A nanobody against a bacterial DUF2203 family protein

The starting design is a nanobody that rests two loops, CDR2 and CDR3, against a bacterial DUF2203 family protein. The structures are models and every effect on binding is predicted from them, not measured.

Target: MAEYKTKRIFTYEEALEALPQVQKITTEAIQEISVLAAQIFALRDEDQKKRYEKQQAVIVNNWVQTLEQMGCEVKGLWLVDFDNGEGYYCWQYPESNLEYFHGYTEGFAGRSKLF

Starting nanobody: QVQLQESGGGLVQAGGSLRLSCAASGRIPSNIIMGWFRQAPGKEREFVTAIDFQFGLPNYADSVKGRFTISRDNAKNTAYLQMNSLKPEDTAVYYCAGQVGGDLRDISLYKYWGQGTQVTVSS

In silico complex, binder last:
């Protein structure tokens, strides 16, 4: 609810400062998902598979919540946007830098390289 | 190939509720993303909400957050949209849409579309 009242606007420098933490949180979520995926693959019990799949969904939800509390917008797996007042600086795992931008109406497919 | 069948539209008074359904048939990927766009007369089709079927990750347009809830049933390949606290400005044709992987809000990624269902909210 608090995040619906005020959007965070990032300068490029602010987004760059946040990026290492965004990368870390995303890498950790992906690693946890992968461990569960290996366990699901080895299982024969459909009820136990469903329980692990539910745990994967919790990990994804926690990832979204954490990024949104930092002021980021999650547009999909594993897509994180930084609103700069004119559009979004756009990052997708495993990109090492923050190199892309798209306007509010163009979406991920229309993103352009900054540099 | 995926085909989408929508249901649940209609006429409702302001403050009321409606529930839309969208059932997918054909060869449906387990990671399908399904959602709704809407189009009011004279306006462009706009994103309302979508959900990732693999993990249940939803996304909502700001104008509907807190009033609309999307959910999915993987066994039935069906998405549901619960619309509460409806306003006259929610009046539109609602189109179910589907895509495989990507930005849930990016209309250009949606390949599969339903026929549309009219939602009319009277004041």
């Amino acid at each position: 609810m608090a995040e619906y009242k005020t959007k965070r606007i990032f300068t490029y420098e602010e987004a760059l400062e946040a990026l290492p933490q965004v990368q870390k949180i995303t890498t950790e979520a992906i690693q946890e998902i992968s461990v569960l995926a290996a366990q699901i693959f080895a299982l024969r019990d459909e009820d136990q598979k469903k329980r692990y799949e539910k745990q994967q969904a919790v990990i994804v939800n926690n990832w979204v919540q954490t990024l949104e509390q930092m002021g980021c917008e999650v547009k999909g797996l594993w897509l994180v946007d930084f609103d700069n007042g004119e559009g979004y600086y756009c990052w997708q795992y495993p990109e090492s830098n923050l190199e892309y931008f798209h306007g509010y109406t163009e979406g991920f497919a229309g993103r352009s390289k900054l540099f | 190939q995926v085909q989408l069948q929508e249901s649940g539209g209609g006429l409702v008074q302001a403050g009321g509720s409606l529930r839309l359904s969208c059932a997918a048939s054909g060869r449906i990927p387990s990671n399908i993303i399904m959602g709704w766009f809407r189009q009011a007369p004279g306006k462009e089709r706009e994103f309302v909400t979508a959900i990732d079927f693999q993990f249940g990750l939803p996304n909502y347009a700001d104008s509907v957050k807190g009033r609309f809830t999307i959910s999915r049933d993987n066994a039935k390949n069906t998405a549901y949209l619960q619309m509460n606290s409806l306003k006259p400005e929610d009046t539109a044709v609602y189109y179910c849409a589907g895509q495989v992987g990507g930005d849930l809000r990016d209309i250009s990624l949606y390949k599969y579309w339903g026929q549309g269902t009219q939602v009319t909210v009277s004041s």

Numbering runs sequentially along each chain, without an antibody scheme. In CDR2, F55 and L57 lie against the target's helices and its loop residue L77, while N59 hydrogen-bonds to a target strand. CDR3 meets that strand at K75 and also reaches the target loop from G107 to A109. Each variant changes the template, the best nanobody so far.

Q: Are F to Q at position 55, S to N at 108 and L to I at 109 harmful or helpful? F55 packs against target I33, Q56, V60 and L77; S108 grazes target A109, and L109 rests on it.

A: Very harmful, the prediction suggests. No reliable pose emerges. Losing a ring from a mostly nonpolar patch may matter, but the substitutions cannot be separated.

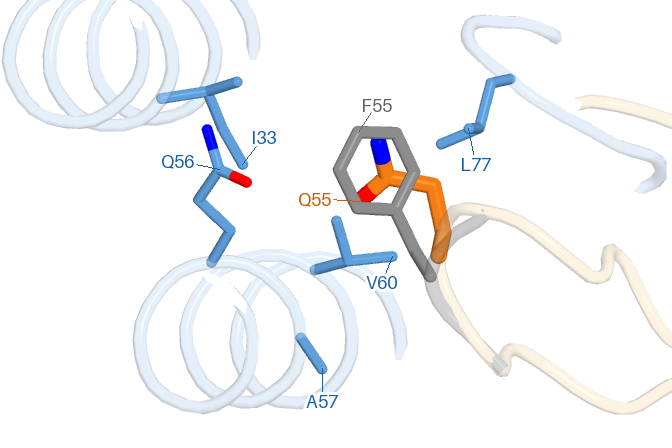
F to Q at 55, overlaid on the template's pose near target I33, Q56, V60 and L77, with the old side chain gray, the new orange and target residues blue. Dashes in these pictures mark polar contacts in a single prediction; the text goes by what most predictions agree on, which may be fewer bonds.

Q: Which way does predicted affinity move with D to E at position 52? D52, in CDR2, only brushes target L77.

A: Upward, and this becomes the template. E52 packs against L77, probably because its extra methylene gives it the reach.

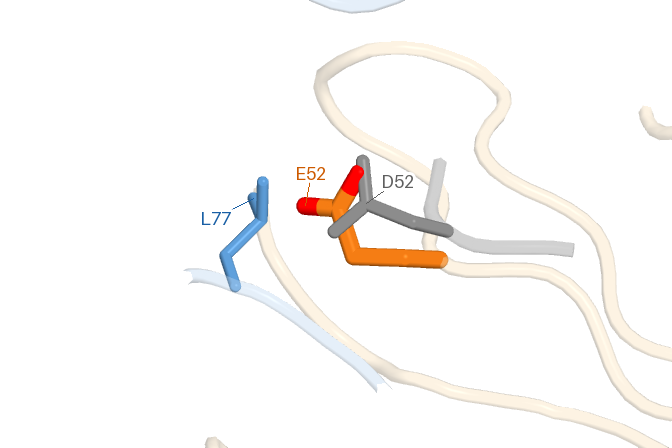
D to E at 52, beside target L77.

Q: What's the likely effect of E to Y at position 52, G to I at 102 and R to E at 105? E52 packs on target L77, G102 skims target K75, G76 and L79, and R105 grazes K75.

A: Likely a loss in predicted binding. The pose shifts: Y52 still meets L77, I102 lies on target V64, G76 and L77, and E105 has no steady partner. Added bulk may force the rearrangement.

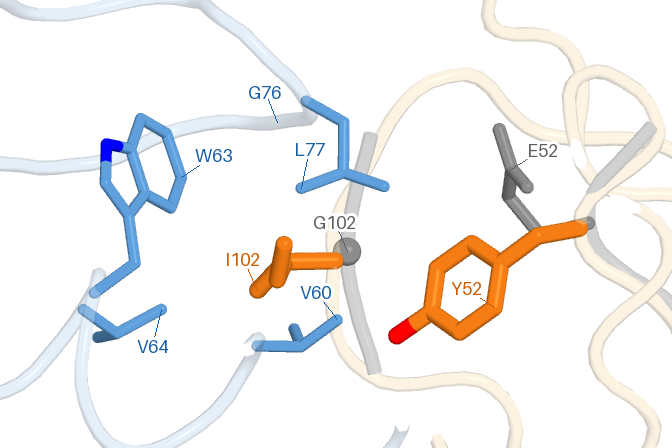
G to I at 102 and E to Y at 52, with the template overlaid on the new pose near target V64, G76 and L77.

Q: Do D to G at position 103, D to I at 106 and S to W at 108 damage binding? Both aspartates hydrogen-bond to the backbone of target F108, D106 also to that of A109, which S108 grazes.

A: They do; predicted binding suffers badly, with no dependable pose. Neither glycine nor isoleucine can supply those side-chain hydrogen bonds, a plausible cause.

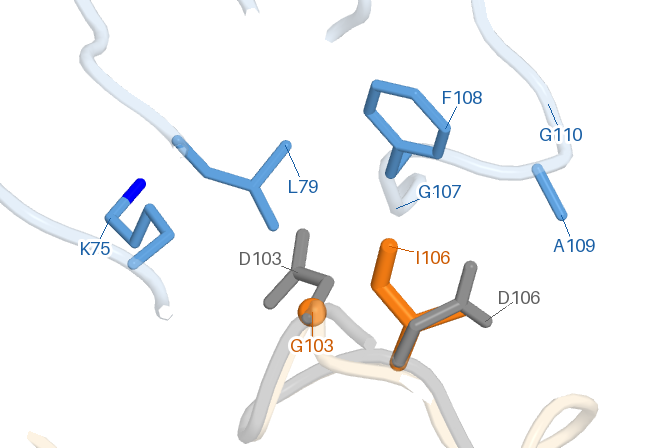
D to I at 106 and D to G at 103, overlaid near target K75, F108 and A109.

Q: Are I to T at position 28, F to Y at 55 and S to A at 108 harmful or helpful? I28, in CDR1, has no steady contact, F55 covers the patch around target V60, and S108 grazes target A109.

A: Helpful, the models indicate, and all three enter the template. Y55 keeps the same partners, T28 stays free and A108 still grazes A109, so the contacts do not explain the gain.

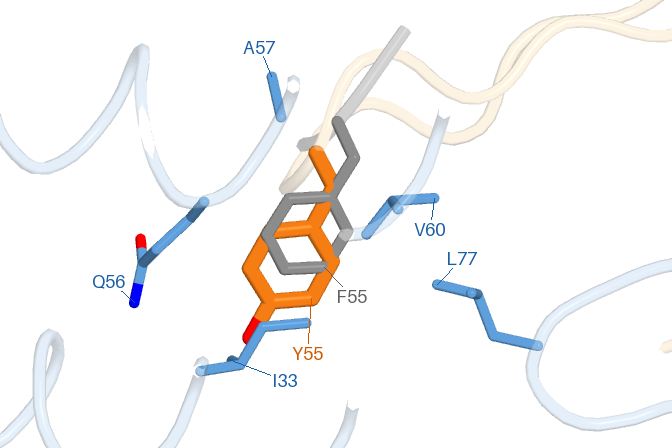
F to Y at 55, among target I33, Q56, V60 and L77.

Q: Where does predicted affinity go with D to E at position 103? D103 packs on target K75 and F108, bonds to the F108 backbone and sits near the like-charged target D81.

A: Sharply downward. E103 keeps the bond and adds target L79, but binder L109 loses target A109. The longer side chain may displace the rest of CDR3.

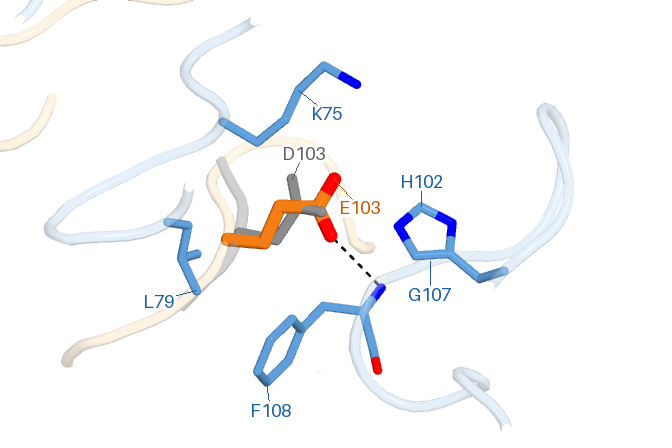
D to E at 103, near target K75, L79 and F108.

Q: What's the likely effect of E to N at position 52, which packs on target L77?

A: Likely a large loss in computed binding. N52 hardly reaches L77. Like the earlier aspartate, it is probably too short, and losing the charge may cost something too.

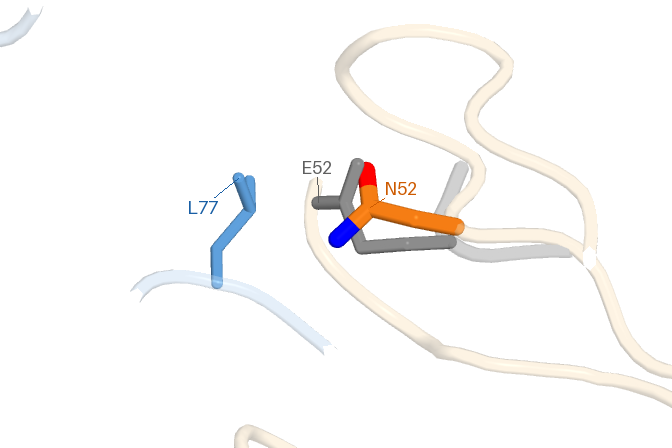
E to N at 52, beside target L77.

Q: Does L to Y at position 104 damage binding? L104 makes a backbone-to-backbone hydrogen bond with target K75.

A: It does; modelled binding suffers greatly. Y104 keeps that bond and packs on target G76, but binder L57 loses G76 and D103 loses its bond to target F108. The ring seems to crowd its neighbours.

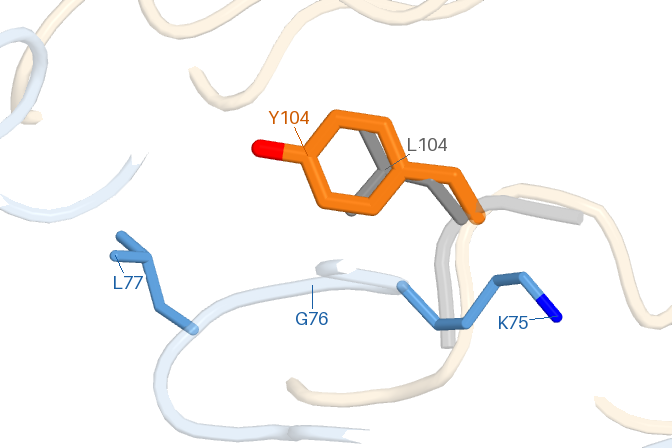
L to Y at 104, near target K75, G76 and L77.

Q: Are L to V at position 57, N to D at 59 and L to M at 109 harmful or helpful? L57 packs on target V60, G76 and L77, N59 bonds to the backbone of target V74, and L109 rests on target A109.

A: Very harmful in the models, which find no convincing pose. Valine has less reach and aspartate lacks asparagine's hydrogen-bond donor; either might contribute.

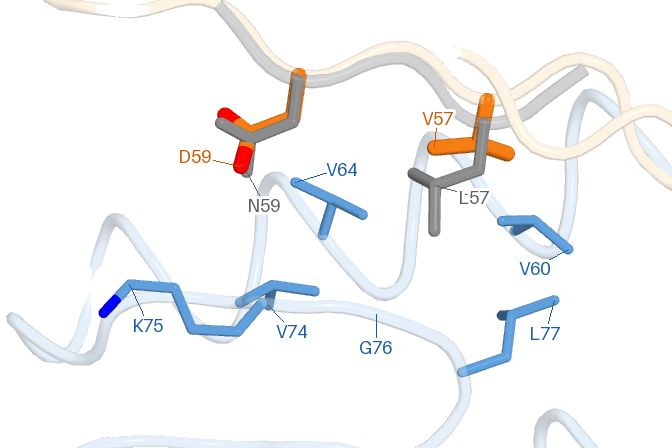
L to V at 57 and N to D at 59, overlaid near target V60, V74 and L77.

Q: Which direction does predicted affinity take with G to P at position 102? G102 only skims target K75, G76 and L79.

A: Upward, giving a new template. P102 packs against target L79 and F108, and binder D103 now touches L79 too. Proline probably fills a small nonpolar gap while stiffening CDR3.

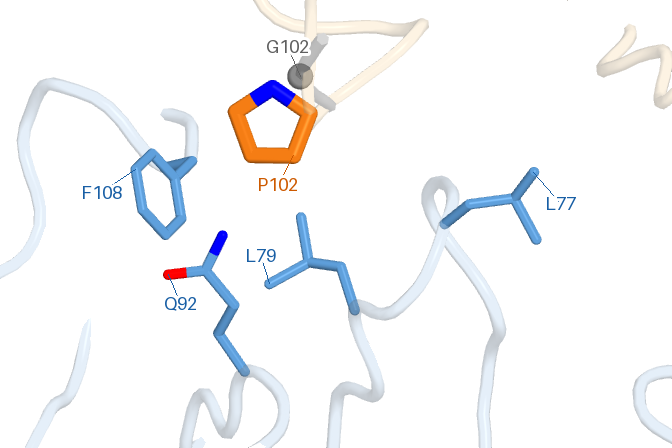
G to P at 102, near target L79 and F108.

Q: What's the likely effect of D to T at position 106? D106 packs on target G107 and bonds to the backbone of F108 and A109.

A: Binding is predicted to weaken. T106 touches G107 and A109 but bonds only to F108, and binder D103 loses its own bond there. A lone hydroxyl seems unable to match a carboxylate's two oxygens.

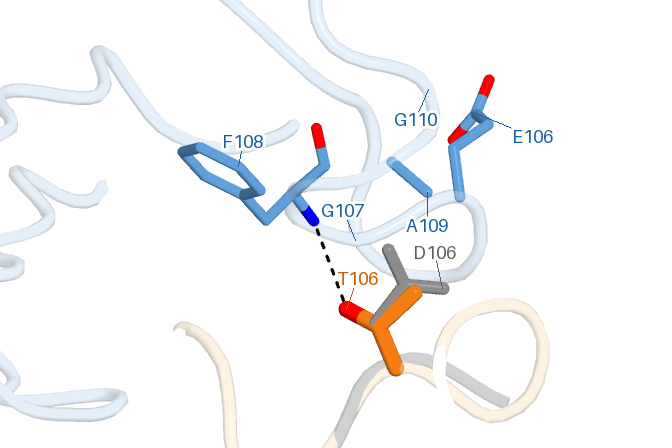
D to T at 106, against target G107, F108 and A109.

Q: Do E to W at position 52, D to E at 103 and D to L at 106 damage binding? E52 touches target L77, and both aspartates grip the backbone of the target's F108 loop.

A: They do, severely by prediction, leaving no trustworthy pose. E103 is already costly alone, and leucine cannot replace the hydrogen bonds of D106.

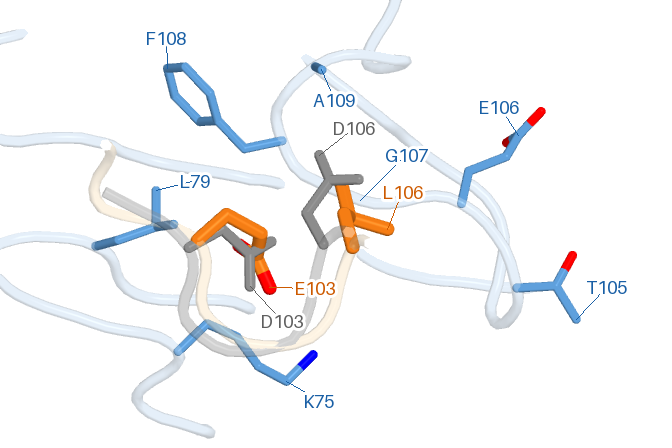
D to E at 103 and D to L at 106, overlaid near target G107, F108 and A109.

Q: Are E to L at position 52, Y to F at 55 and P to L at 102 harmful or helpful? E52 and Y55 share target L77, and P102 sits on target L79 and F108.

A: Very harmful, as computed, with no clear pose. Earlier templates accept F55, so suspicion falls on the two leucines.

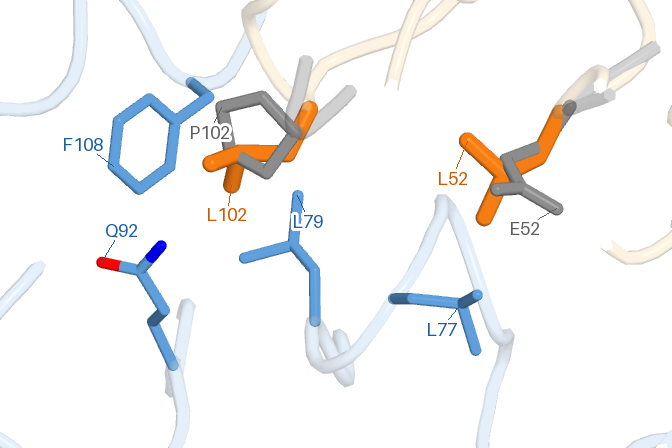
P to L at 102 and E to L at 52, overlaid near target L77, L79 and F108.

Q: Which way does predicted affinity move with L to V at position 57, D to A at 103 and L to R at 104? L57 packs on target V60, G76 and L77, while D103 and L104 bond to the backbone of target F108 and K75 respectively.

A: Steeply downward, and the pose is uncertain. Three interface positions change together, so none can be singled out.

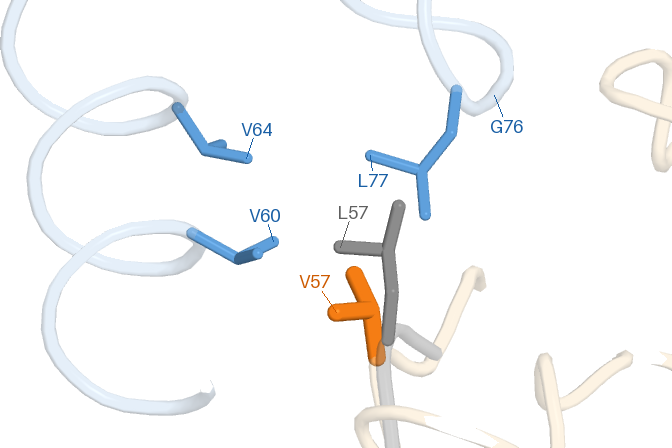
L to V at 57, overlaid near target V60, G76 and L77.

Q: What's the likely effect of Y to K at position 55? Y55 covers target I33, Q56, V60 and L77.

A: Likely a major loss in modelled binding. No credible pose remains. A flexible, charged chain is presumably poor cover for this largely greasy surface.

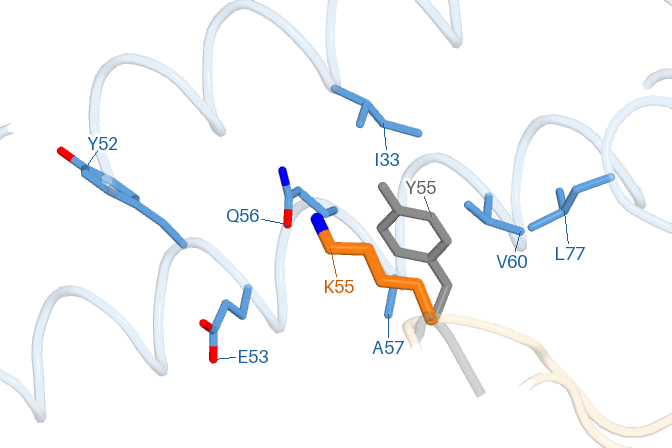
Y to K at 55, overlaid near target I33, Q56, V60 and L77.

Q: Do Y to D at position 55, N to V at 59 and L to I at 109 damage binding? These residues meet the target's V60 patch, V74 backbone and A109 respectively.

A: They do; expected binding falls heavily, with no settled pose. Losing both a ring and a hydrogen-bonding amide could explain it.

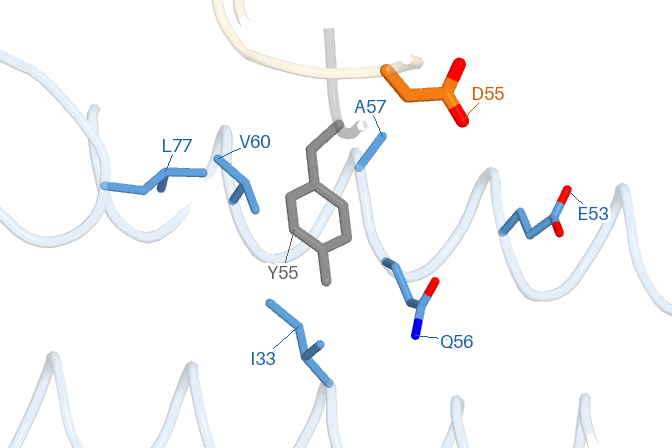
Y to D at 55, overlaid near target I33, Q56, V60 and L77.

Q: Are N to D at position 31, P to R at 58 and K to E at 111 harmful or helpful? None steadily touches the target.

A: Neither, the prediction suggests, so the template stands. Binder L57 gains contact with target V74, but the new residues stay off the interface, which probably explains the tolerance.

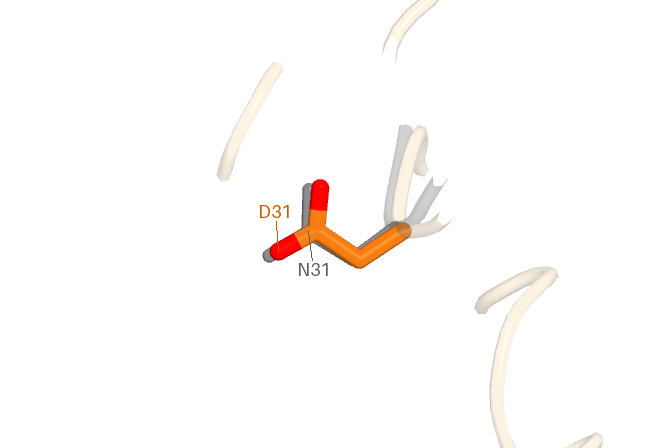
N to D at 31, with no target residue close enough to draw.

Q: Where does predicted affinity go with L to G at position 104, whose backbone bonds to target K75?

A: Far downward. G104 only brushes K75, binder L57 loses target G76, and N59 loses its bond to target V74. Since tyrosine also fares badly, leucine's size may be what braces both loops.

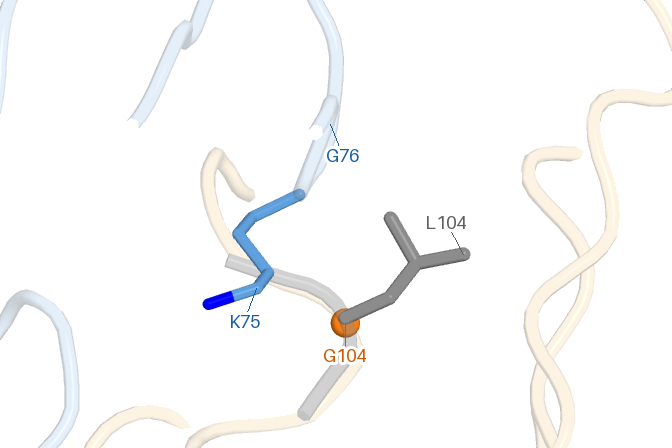
L to G at 104, beside target K75 and G76.

Q: What's the likely effect of Y to N at position 55, which lies on target I33, Q56, V60 and L77?

A: Likely a large drop in predicted binding. The nanobody adopts another pose, with N55 hydrogen-bonded to target N61. That bond seems a poor trade for the ring's broad packing.

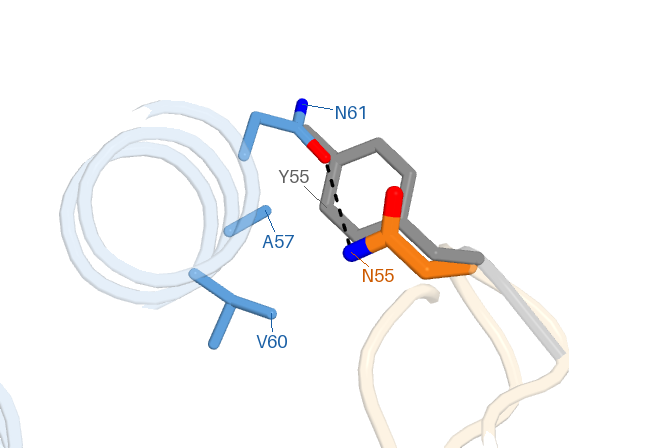
Y to N at 55, with the template overlaid on the new pose near target A57, V60 and N61.

The best design carries T28, E52, Y55, P102 and A108. It is predicted to bind far better than the start, with a confidently modelled interface.

Final nanobody: QVQLQESGGGLVQAGGSLRLSCAASGRTPSNIIMGWFRQAPGKEREFVTAIEFQYGLPNYADSVKGRFTISRDNAKNTAYLQMNSLKPEDTAVYYCAGQVGPDLRDIALYKYWGQGTQVTVSS

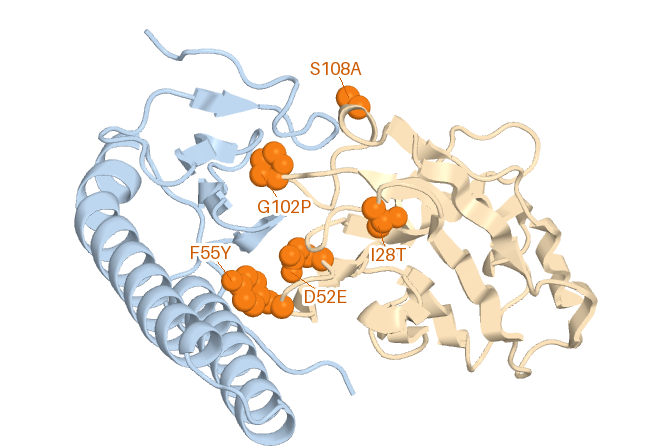
The final complex, with the target pale blue, the binder pale orange and side chains that differ from the start as orange spheres.

In CDR2, the predictions favor an aromatic ring at 55 over target I33, Q56, V60 and L77, and glutamate at 52 to reach L77. L57 and N59 are worth keeping for their packing and backbone bond, though neither is tested alone.

In CDR3, they favor proline at 102 against target L79 and F108, leucine at 104 with its backbone paired to target K75, and aspartates at 103 and 106 bonding to the backbone of the F108 loop. They argue against non-aromatic polar residues at 55, shorter ones at 52, a longer acid at 103, glycine or a large ring at 104, and trading away the carboxylate at 106. A new contact seems to count for little when it costs the neighbouring residues theirs.